A phenylalanine on one of the target's helices offers its ring to the binder, with isoleucines nearby and charged side chains around them. The target is 6,7-dimethyl-8-ribityllumazine synthase, an enzyme of riboflavin biosynthesis, and the binder is a helical miniprotein of 87 residues.

Target sequence: MMGKVFEGNLVGTGLKVGIVTARFNEFITSKLLGGAEDALKRHGVEENDIEVAWVPGAFEIPLIAKKMAESGKYDAVLTLGTVIRGSTPHFDYVCNEVAKGVGSLSLTTGIPVIFGVLTTDTIEQAIERAGTKAGNKGYETAVGAIEMANLCKGIS

Starting binder: GKYYERFMKILKEFKRAFPDIKLPGLNKKFLENVDPNNLRGIELAATYLKWVLEWMLEHKPLTEKQKKKAEELIKELEELIEEIENQ

Backbone model:
């Protein structure tokens, strides 16, 4: 005899979603954004309920994600970007700062802030995760955001 | 092999048709240093060049002739990618 089990469904109808997208490595990050928008729309999120903020690079993601999450406008916030070793000086530092900054926001704001930043050792690895047969990290991030948004609502 | 030669021909046509499009150093190095014997590497390079062309169609003020050329190269890249994936 178990208590209630909470699970977030994948129905995006009525959800409002903010997306912070870093411009650096834009040919790849644009595919992440396209994947995220596709996932949101396929799961019922209205186009007018998806808002995107572009920032120069991954290091700027946490500030804008925080502003969106604290605004009270969104049921979830996605963070998208591409950081590739050898193209960004201080790769490990940037990756760690972005992960820590984004990771803390869900706890401090009480809404899902989903980490969708590619951090790879090679450009090939980034391409493989941005819309090849192996999938699209942006799509996956958006699906995860829908699930978490619905789970949060169910527990409240 | 024949896939490498097709990719390099497409890359050469891209450079000729869009001389004003400057790729960042990492992107240029990646596309120009594809291993001729690595089918997956050729496929990834073709995929990336296709994404560059798609980005240009969306964000650059291209002439109609330039748009037609970009779409032609995209189709050639899609055919190349599909053939490699069917190996």
């Amino acid at each position: 005899m178990m208590g209630k089990v909470f699970e977030g469904n994948l129905v995006g109808t009525g959800l409002k979603v903010g997306i912070v997208t870093a411009r650096f490595n834009e040919f790849i990050t644009s595919k992440l954004l396209g994947g995220a928008e596709d996932a949101l729309k396929r799961h019922g999120v209205e186009e007018n309920d998806i808002e995107v903020a572009w920032v120069p690079g991954a290091f700027e993601i946490p500030l804008i994600a925080k502003k969106m999450a604290e605004s009270g406008k969104y049921d979830a916030v996605l963070t998208l970007g591409t950081v590739i070793r050898g193209s960004t000086p201080h790769f490990d530092y940037v990756c760690n700062e972005v992960a820590k900054g984004v990771g803390s926001l869900s706890l401090t704001t009480g809404i899902p802030v989903i980490f969708g930043v590619l951090t790879t050792d090679t450009i090939e690895q980034a391409i493989e995760r941005a819309g090849t047969k192996a999938g699209n990290k942006g799509y996956e991030t958006a699906v995860g955001a829908i699930e978490m948004a619905n789970l949060c609502k169910g527990i409240s | 092999g024949k896939y490498y030669e097709r990719f390099m021909k497409i890359l050469k046509e891209f450079k000729r048709a869009f001389p004003d499009i400057k790729l960042p150093g990492l992107n240029k190095k990646f596309l120009e240093n594809v291993d001729p014997n690595n089918l997956r590497g050729i496929e990834l390079a073709a995929t990336y060049l296709k994404w560059v062309l798609e980005w240009m169609l969306e964000h650059k003020p291209l002439t109609e002739k330039q748009k037609k050329k970009a779409e032609e190269l995209i189709k050639e890249l899609e055919e190349l990618i599909e053939e490699i994936e069917n190996q």

Every structure and every verdict on binding here comes from computation, and none has been measured. Each mutant is compared with the parent sequence, meaning the best design up to that point. All replacements are in the binder.

## Mutant 1: positions 30 and 85

Q: Phe30, in the binder's second helix, rests against the target's Ile123, Glu124 and Ile127, while Glu85, in the fourth, forms a salt bridge with the target's Lys133. What does Phe30Ser + Glu85Asp do?

A: The modelled interface deteriorates sharply, and the binder can no longer be placed reliably. Serine probably leaves the isoleucines uncovered, and aspartate has a shorter reach, but the two effects cannot be separated.

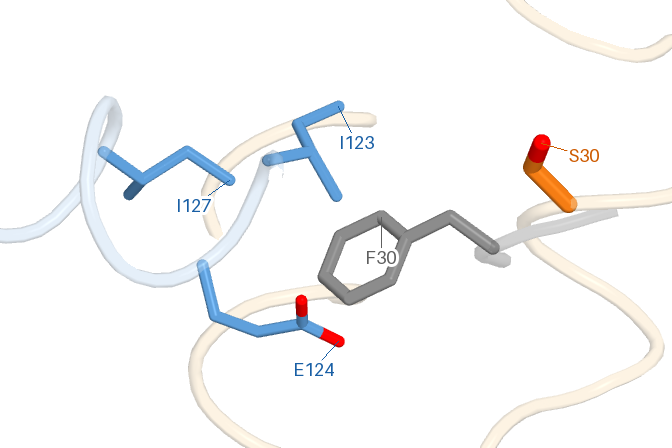
Phe30Ser beside the target's Ile123, Glu124 and Ile127, with the old side chain in gray, the new one in orange and target residues in blue. These views use one predicted model apiece and draw its polar contacts as dashes; the text follows the consensus of the predictions, so the two can differ.

## Mutant 2: positions 26 and 55

Q: Leu26, in the second helix, just grazes the target's Ile84 and Ser87. Trp55, in the third, lies against the target's Glu26 and Phe27. How does Leu26Val + Trp55Phe fare?

A: Predicted binding is improved, and this becomes the parent sequence. Val26 settles against the target's Gly86 and Ser87, Phe55 adds the target's Ser30 to the tryptophan's contacts, and binder Asn27 now reaches Ile123. Smaller side chains may allow closer seating, though either replacement could be responsible.

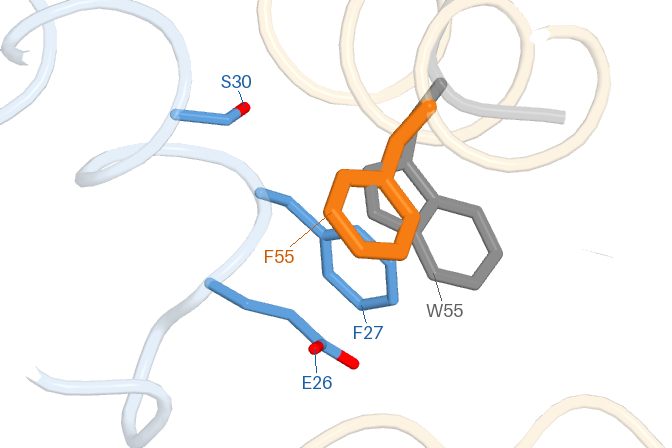
Trp55Phe with the target's Glu26, Phe27 and Ser30.

## Mutant 3: position 55

Q: Binder Phe55 now touches the target's Glu26, Phe27 and Ser30. What follows from Phe55Asp?

A: The mutant scores below the parent sequence. Asp55 still meets Phe27, but it loses Ser30 and brings a negative charge close to Glu26. Repulsion and the loss of aromatic surface probably both contribute.

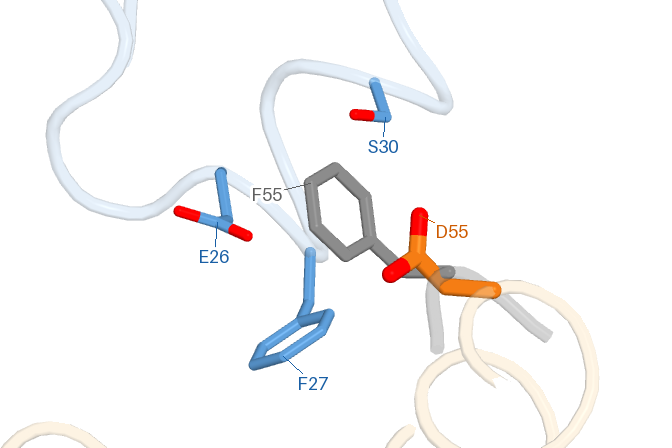
Phe55Asp with the target's Glu26, Phe27 and Ser30.

## Mutant 4: position 52

Q: Val52, in the third helix, sits against the target's Phe27. What is the effect of Val52Asn, similar in size but polar?

A: The predicted effect is strongly negative. Asn52 still touches Phe27, and binder Glu85 picks up contact with Lys133. However, binder Leu23 parts from the target's Phe27, Asn27 from Ile123, and Phe55 from Ser30. An amide is costly to bury without hydrogen-bond partners, which may unsettle the surrounding fit.

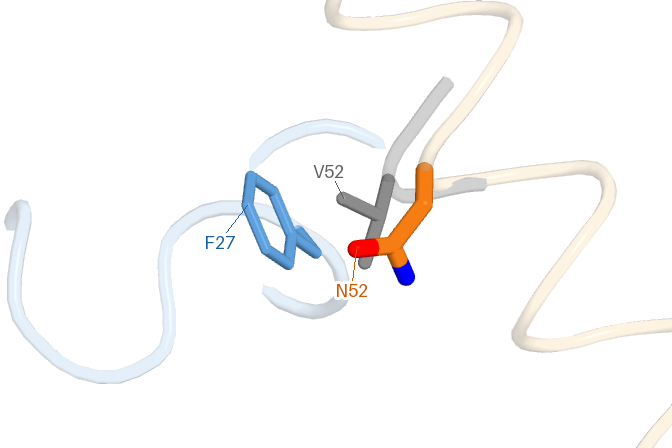
Val52Asn next to the target's Phe27.

## Mutant 5: position 52

Q: Val52Leu puts a longer hydrocarbon where valine meets the target's Phe27. How does it compare?

A: It is heavily disfavored by the calculation. Leu52 keeps Phe27 and binder Glu85 again gains Lys133, but binder Leu23, Val26 and Phe55 lose the target's Phe27, Ser87 and Ser30, respectively. Hydrophobicity alone seems insufficient. Leucine branches farther from the backbone than valine, and that shape may nudge the partners apart.

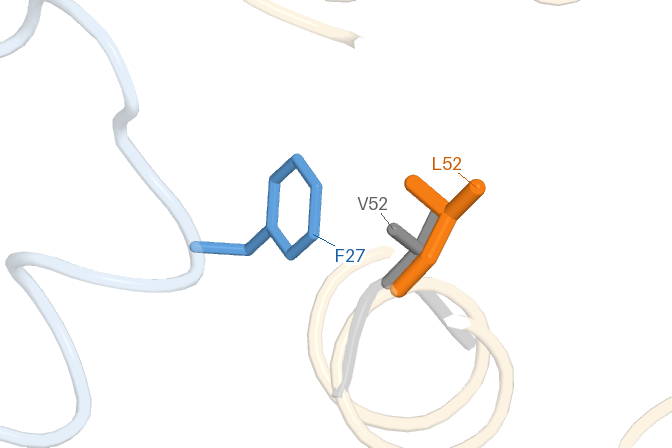
Val52Leu next to the target's Phe27.

## Mutant 6: position 52

Q: Val52Ile places leucine's isomer at the same contact with the target's Phe27. What happens?

A: The modelled interface improves, and Ile52 is carried forward. It touches Phe27 just as valine does, so the contacts alone do not explain the gain. Isoleucine shares valine's branch at the beta carbon, which asparagine and leucine lack, and plausibly preserves the fit while filling a little more space.

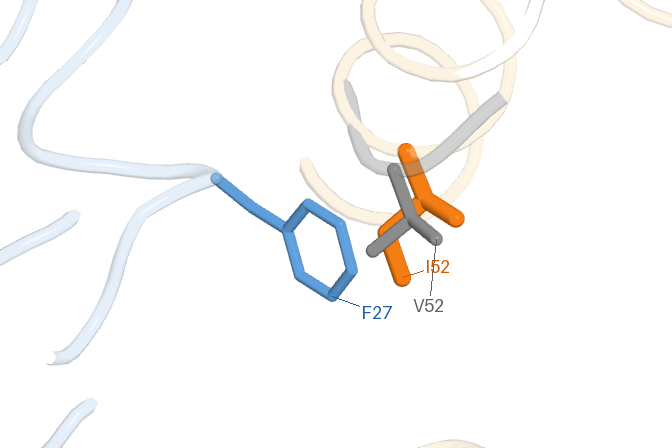
Val52Ile next to the target's Phe27.

## Mutant 7: positions 48, 54 and 55

Q: Along the third helix, Tyr48 spans the target's Phe27, Ile28, Ile123 and Ile127, Glu54 pairs with its Lys31, and Phe55 meets its Glu26, Phe27 and Ser30. What comes of Tyr48His + Glu54Ala + Phe55Ile?

A: Predicted binding is greatly reduced, with no trustworthy arrangement of the complex. The mutant puts a smaller, more polar ring at the hydrophobic center, removes a salt bridge and gives up a neighboring aromatic group. Any of these could matter.

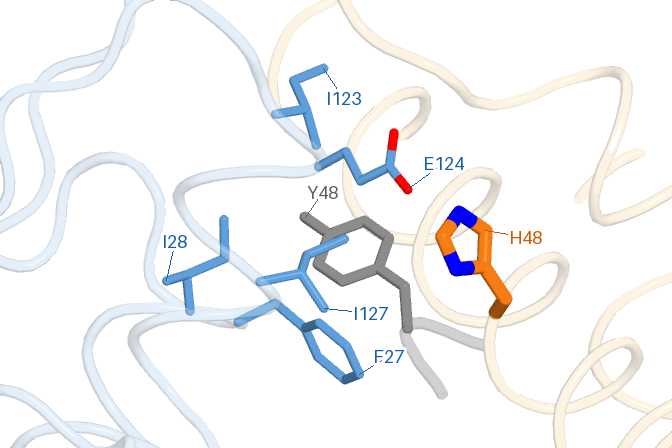
Tyr48His with the target's Phe27, Ile28, Ile123, Glu124 and Ile127.

## Mutant 8: positions 30, 43 and 55

Q: Phe30 covers the target's Ile123, Glu124 and Ile127, and Phe55 its Glu26, Phe27 and Ser30. Glu43, in the third helix, has no lasting target contact. Where does Phe30Val + Glu43Asp + Phe55Ala land?

A: It scores far below the parent sequence, and its position on the target is uncertain. Shrinking both phenylalanines likely strips away too much nonpolar surface, although a contribution from Asp43 cannot be excluded.

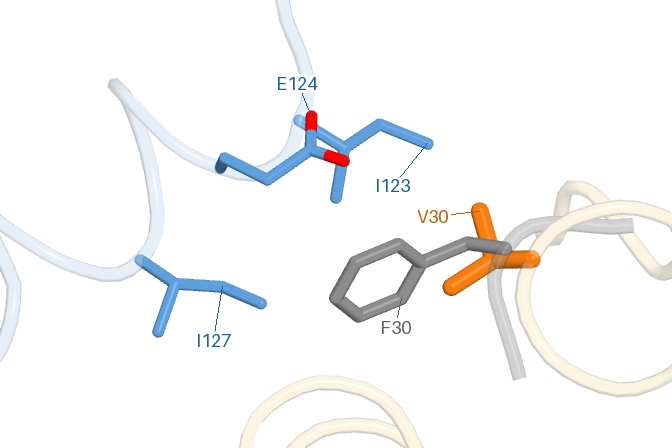
Phe30Val with the target's Ile123, Glu124 and Ile127.

## Mutant 9: position 44

Q: Leu44, in the third helix, lies along the target's Glu124, Ile127 and Glu128. What does Leu44Phe change?

A: Predicted binding is reduced. Phe44 touches the same residues, so the contacts offer no clear explanation. Perhaps a rigid ring fits between the glutamates less comfortably than leucine does.

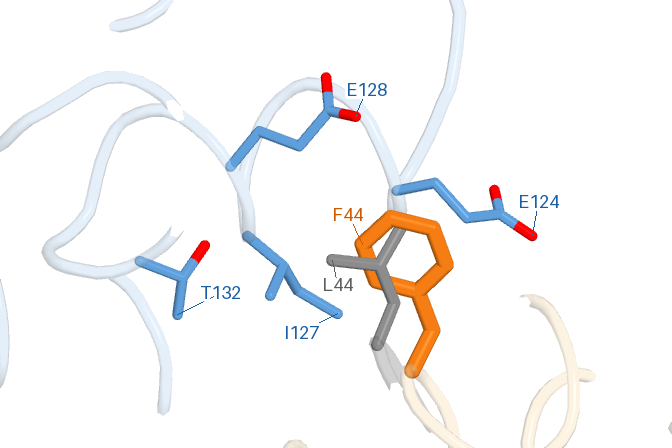
Leu44Phe with the target's Glu124, Ile127, Glu128 and Thr132.

## Mutant 10: position 40

Q: Arg40, in the third helix, forms a salt bridge with the target's Glu128 but also lies near its positively charged Lys133. What is the net result of Arg40Ile?

A: The predicted effect is negative. Ile40 makes no stable contact with the target, although binder Glu43 now pairs with Lys133. The bridge to Glu128 appears to be worth more than this new pairing and the relief from repulsion.

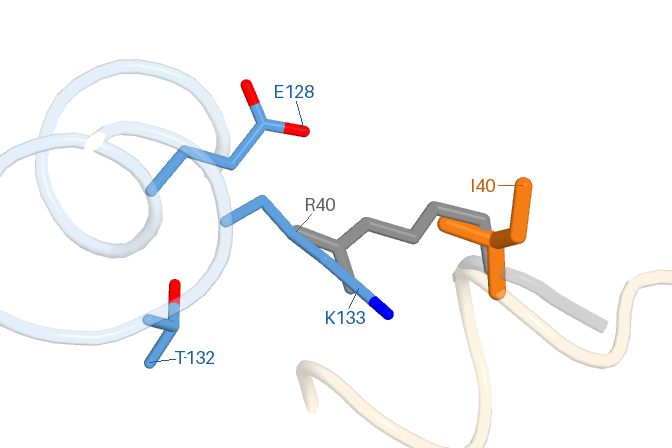
Arg40Ile with the target's Glu128, Thr132 and Lys133.

## Mutant 11: positions 24, 26 and 40

Q: Pro24, in a binder loop, has no persistent target contact. Val26 touches the target's Ser87, and Arg40 pairs with Glu128 while sitting near Lys133. How does Pro24Tyr + Val26Ile + Arg40Lys perform?

A: It is favored by the calculation, and all three replacements enter the parent sequence. Ile26 reaches Ile123 as well as Ser87, and Lys40 keeps the salt bridge without the close approach to Lys133. Tyr24 makes no steady contact, while binder Asn27 gains the target's Phe27 and binder Leu23 loses it. Wider hydrophobic contact and less repulsion are both plausible causes, but neither is isolated.

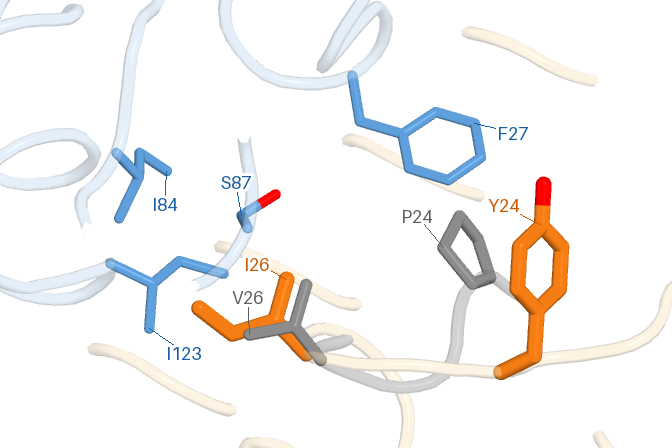
Val26Ile and Pro24Tyr with the target's Phe27, Ile84, Ser87 and Ile123.

## Mutant 12: positions 26 and 44

Q: Binder Ile26 touches the target's Ser87 and Ile123, and Leu44 now touches Glu124 and Glu128. What does Ile26Val + Leu44Tyr bring?

A: The modelled interface deteriorates. Tyr44 adds Ile127 and a hydrogen bond to Glu128, but Val26 retains only Ile123. Binder Asn27 also loses the target's Phe27, and Glu85 loses Lys133. The result fits the idea that a ring is awkward at position 44, though the shorter Val26 may share the blame.

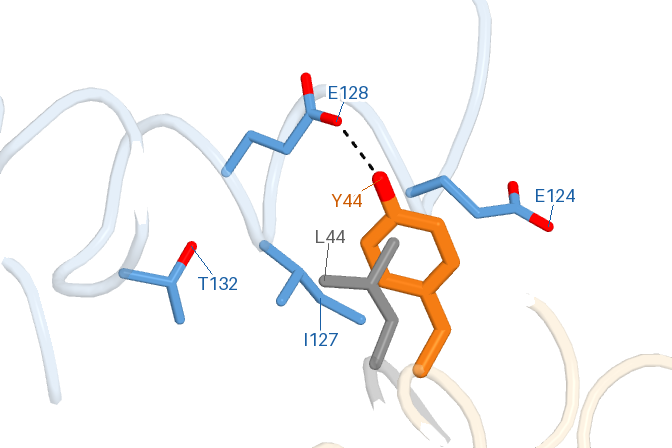
Leu44Tyr with the target's Glu124, Ile127, Glu128 and Thr132.

## Mutant 13: position 51

Q: Trp51, in the third helix, stretches across the target's Lys31, Ile127 and loop residues Ala130, Gly131 and Thr132. What is the outcome of Trp51Val?

A: Predicted binding is sharply reduced. Val51 touches only the target's Phe27 and Lys31. Binder Leu44 gains Ile127 and Thr47 gains Thr132, while Glu85 loses Lys133. Valine seems too short to replace the broad indole ring, which can lie flat where a glycine leaves the target's backbone exposed.

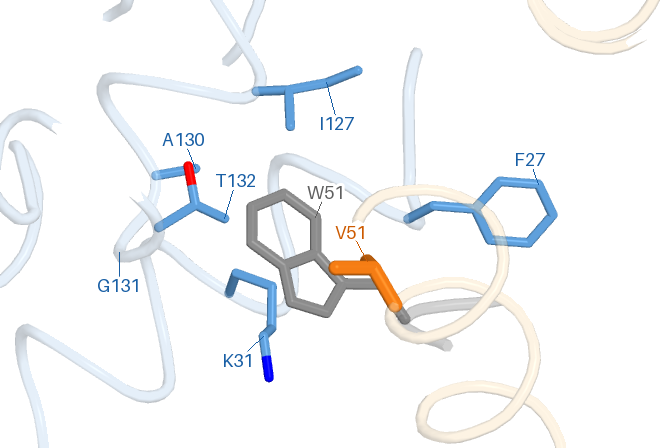
Trp51Val with the target's Phe27, Lys31, Ile127, Ala130, Gly131 and Thr132.

## Mutant 14: positions 51, 52 and 54

Q: Trp51 covers the target's Lys31, Ile127 and the adjoining loop, Ile52 meets its Phe27, and Glu54 pairs with Lys31. How does Trp51Tyr + Ile52Leu + Glu54Met turn out?

A: The calculation strongly disfavors it and finds no dependable binding geometry. The ring at 51 shrinks and the charge at 54 disappears. Because Leu52 is already costly on its own in an earlier parent sequence, this mutant cannot tell us whether tyrosine or methionine would be tolerated.

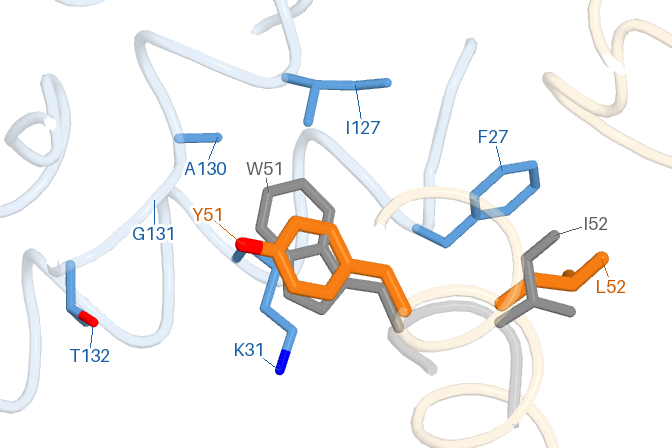
Trp51Tyr and Ile52Leu with the target's Phe27, Lys31, Ile127, Ala130, Gly131 and Thr132.

## Mutant 15: position 30

Q: Binder Phe30 still rests on the target's Ile123, Glu124 and Ile127. What does Phe30Asp do alone?

A: The predicted effect is large and negative, leaving no well-defined complex. Aspartate would remove the cover from the isoleucines and set a negative charge near Glu124. The serine and valine mutants also lose this ring, so missing hydrophobic bulk may be the common cause.

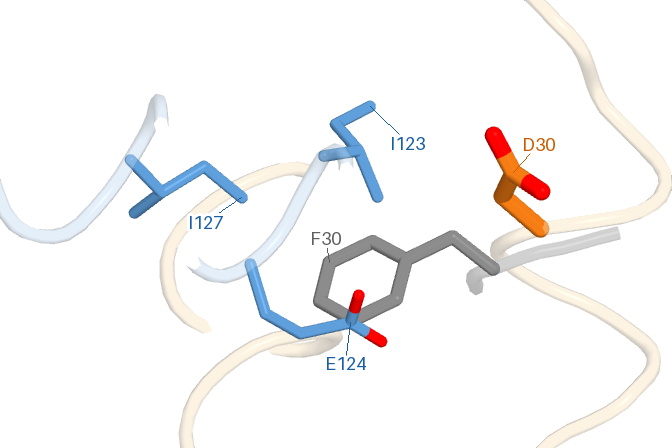
Phe30Asp with the target's Ile123, Glu124 and Ile127.

## The resulting design

The best design is mutant 11, which differs from the start by Pro24Tyr + Leu26Ile + Arg40Lys + Val52Ile + Trp55Phe. It scores far above the starting binder in the calculation, and its interface is predicted with confidence.

Final binder: GKYYERFMKILKEFKRAFPDIKLYGINKKFLENVDPNNLKGIELAATYLKWILEFMLEHKPLTEKQKKKAEELIKELEELIEEIENQ

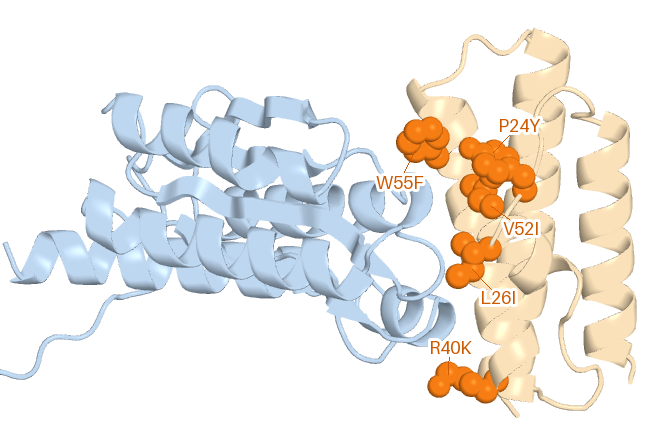
The whole final complex, with the target in pale blue, the binder in pale orange and side chains that differ from the start as orange spheres.

## What this target wants

The predictions favor a closely fitted hydrophobic cover over the target's Phe27, Ile28, Ile123 and Ile127. Binder Tyr48 lies at its center, although it is never varied alone. Phe30 supplies a ring against the isoleucines, and Trp51 extends across the target loop at Ala130 to Thr132. Beside the target's Phe27, the models prefer a beta-branched hydrophobe at binder position 52, ideally isoleucine, and retain phenylalanine at 55. Aliphatic side chains suit the flanking positions, Ile26 and Leu44.

At the rim, the favored design matches charges, with binder Lys40 facing the target's Glu128 and binder Glu54 facing Lys31. Binder Glu85 also touches Lys133. Of these positions, only 40 is tested alone.

The calculations argue against small side chains at binder positions 30 and 51, aspartate at 30 or 55 near the target's glutamates, asparagine or leucine at 52, aromatic rings at 44, and loss of the positive charge at 40.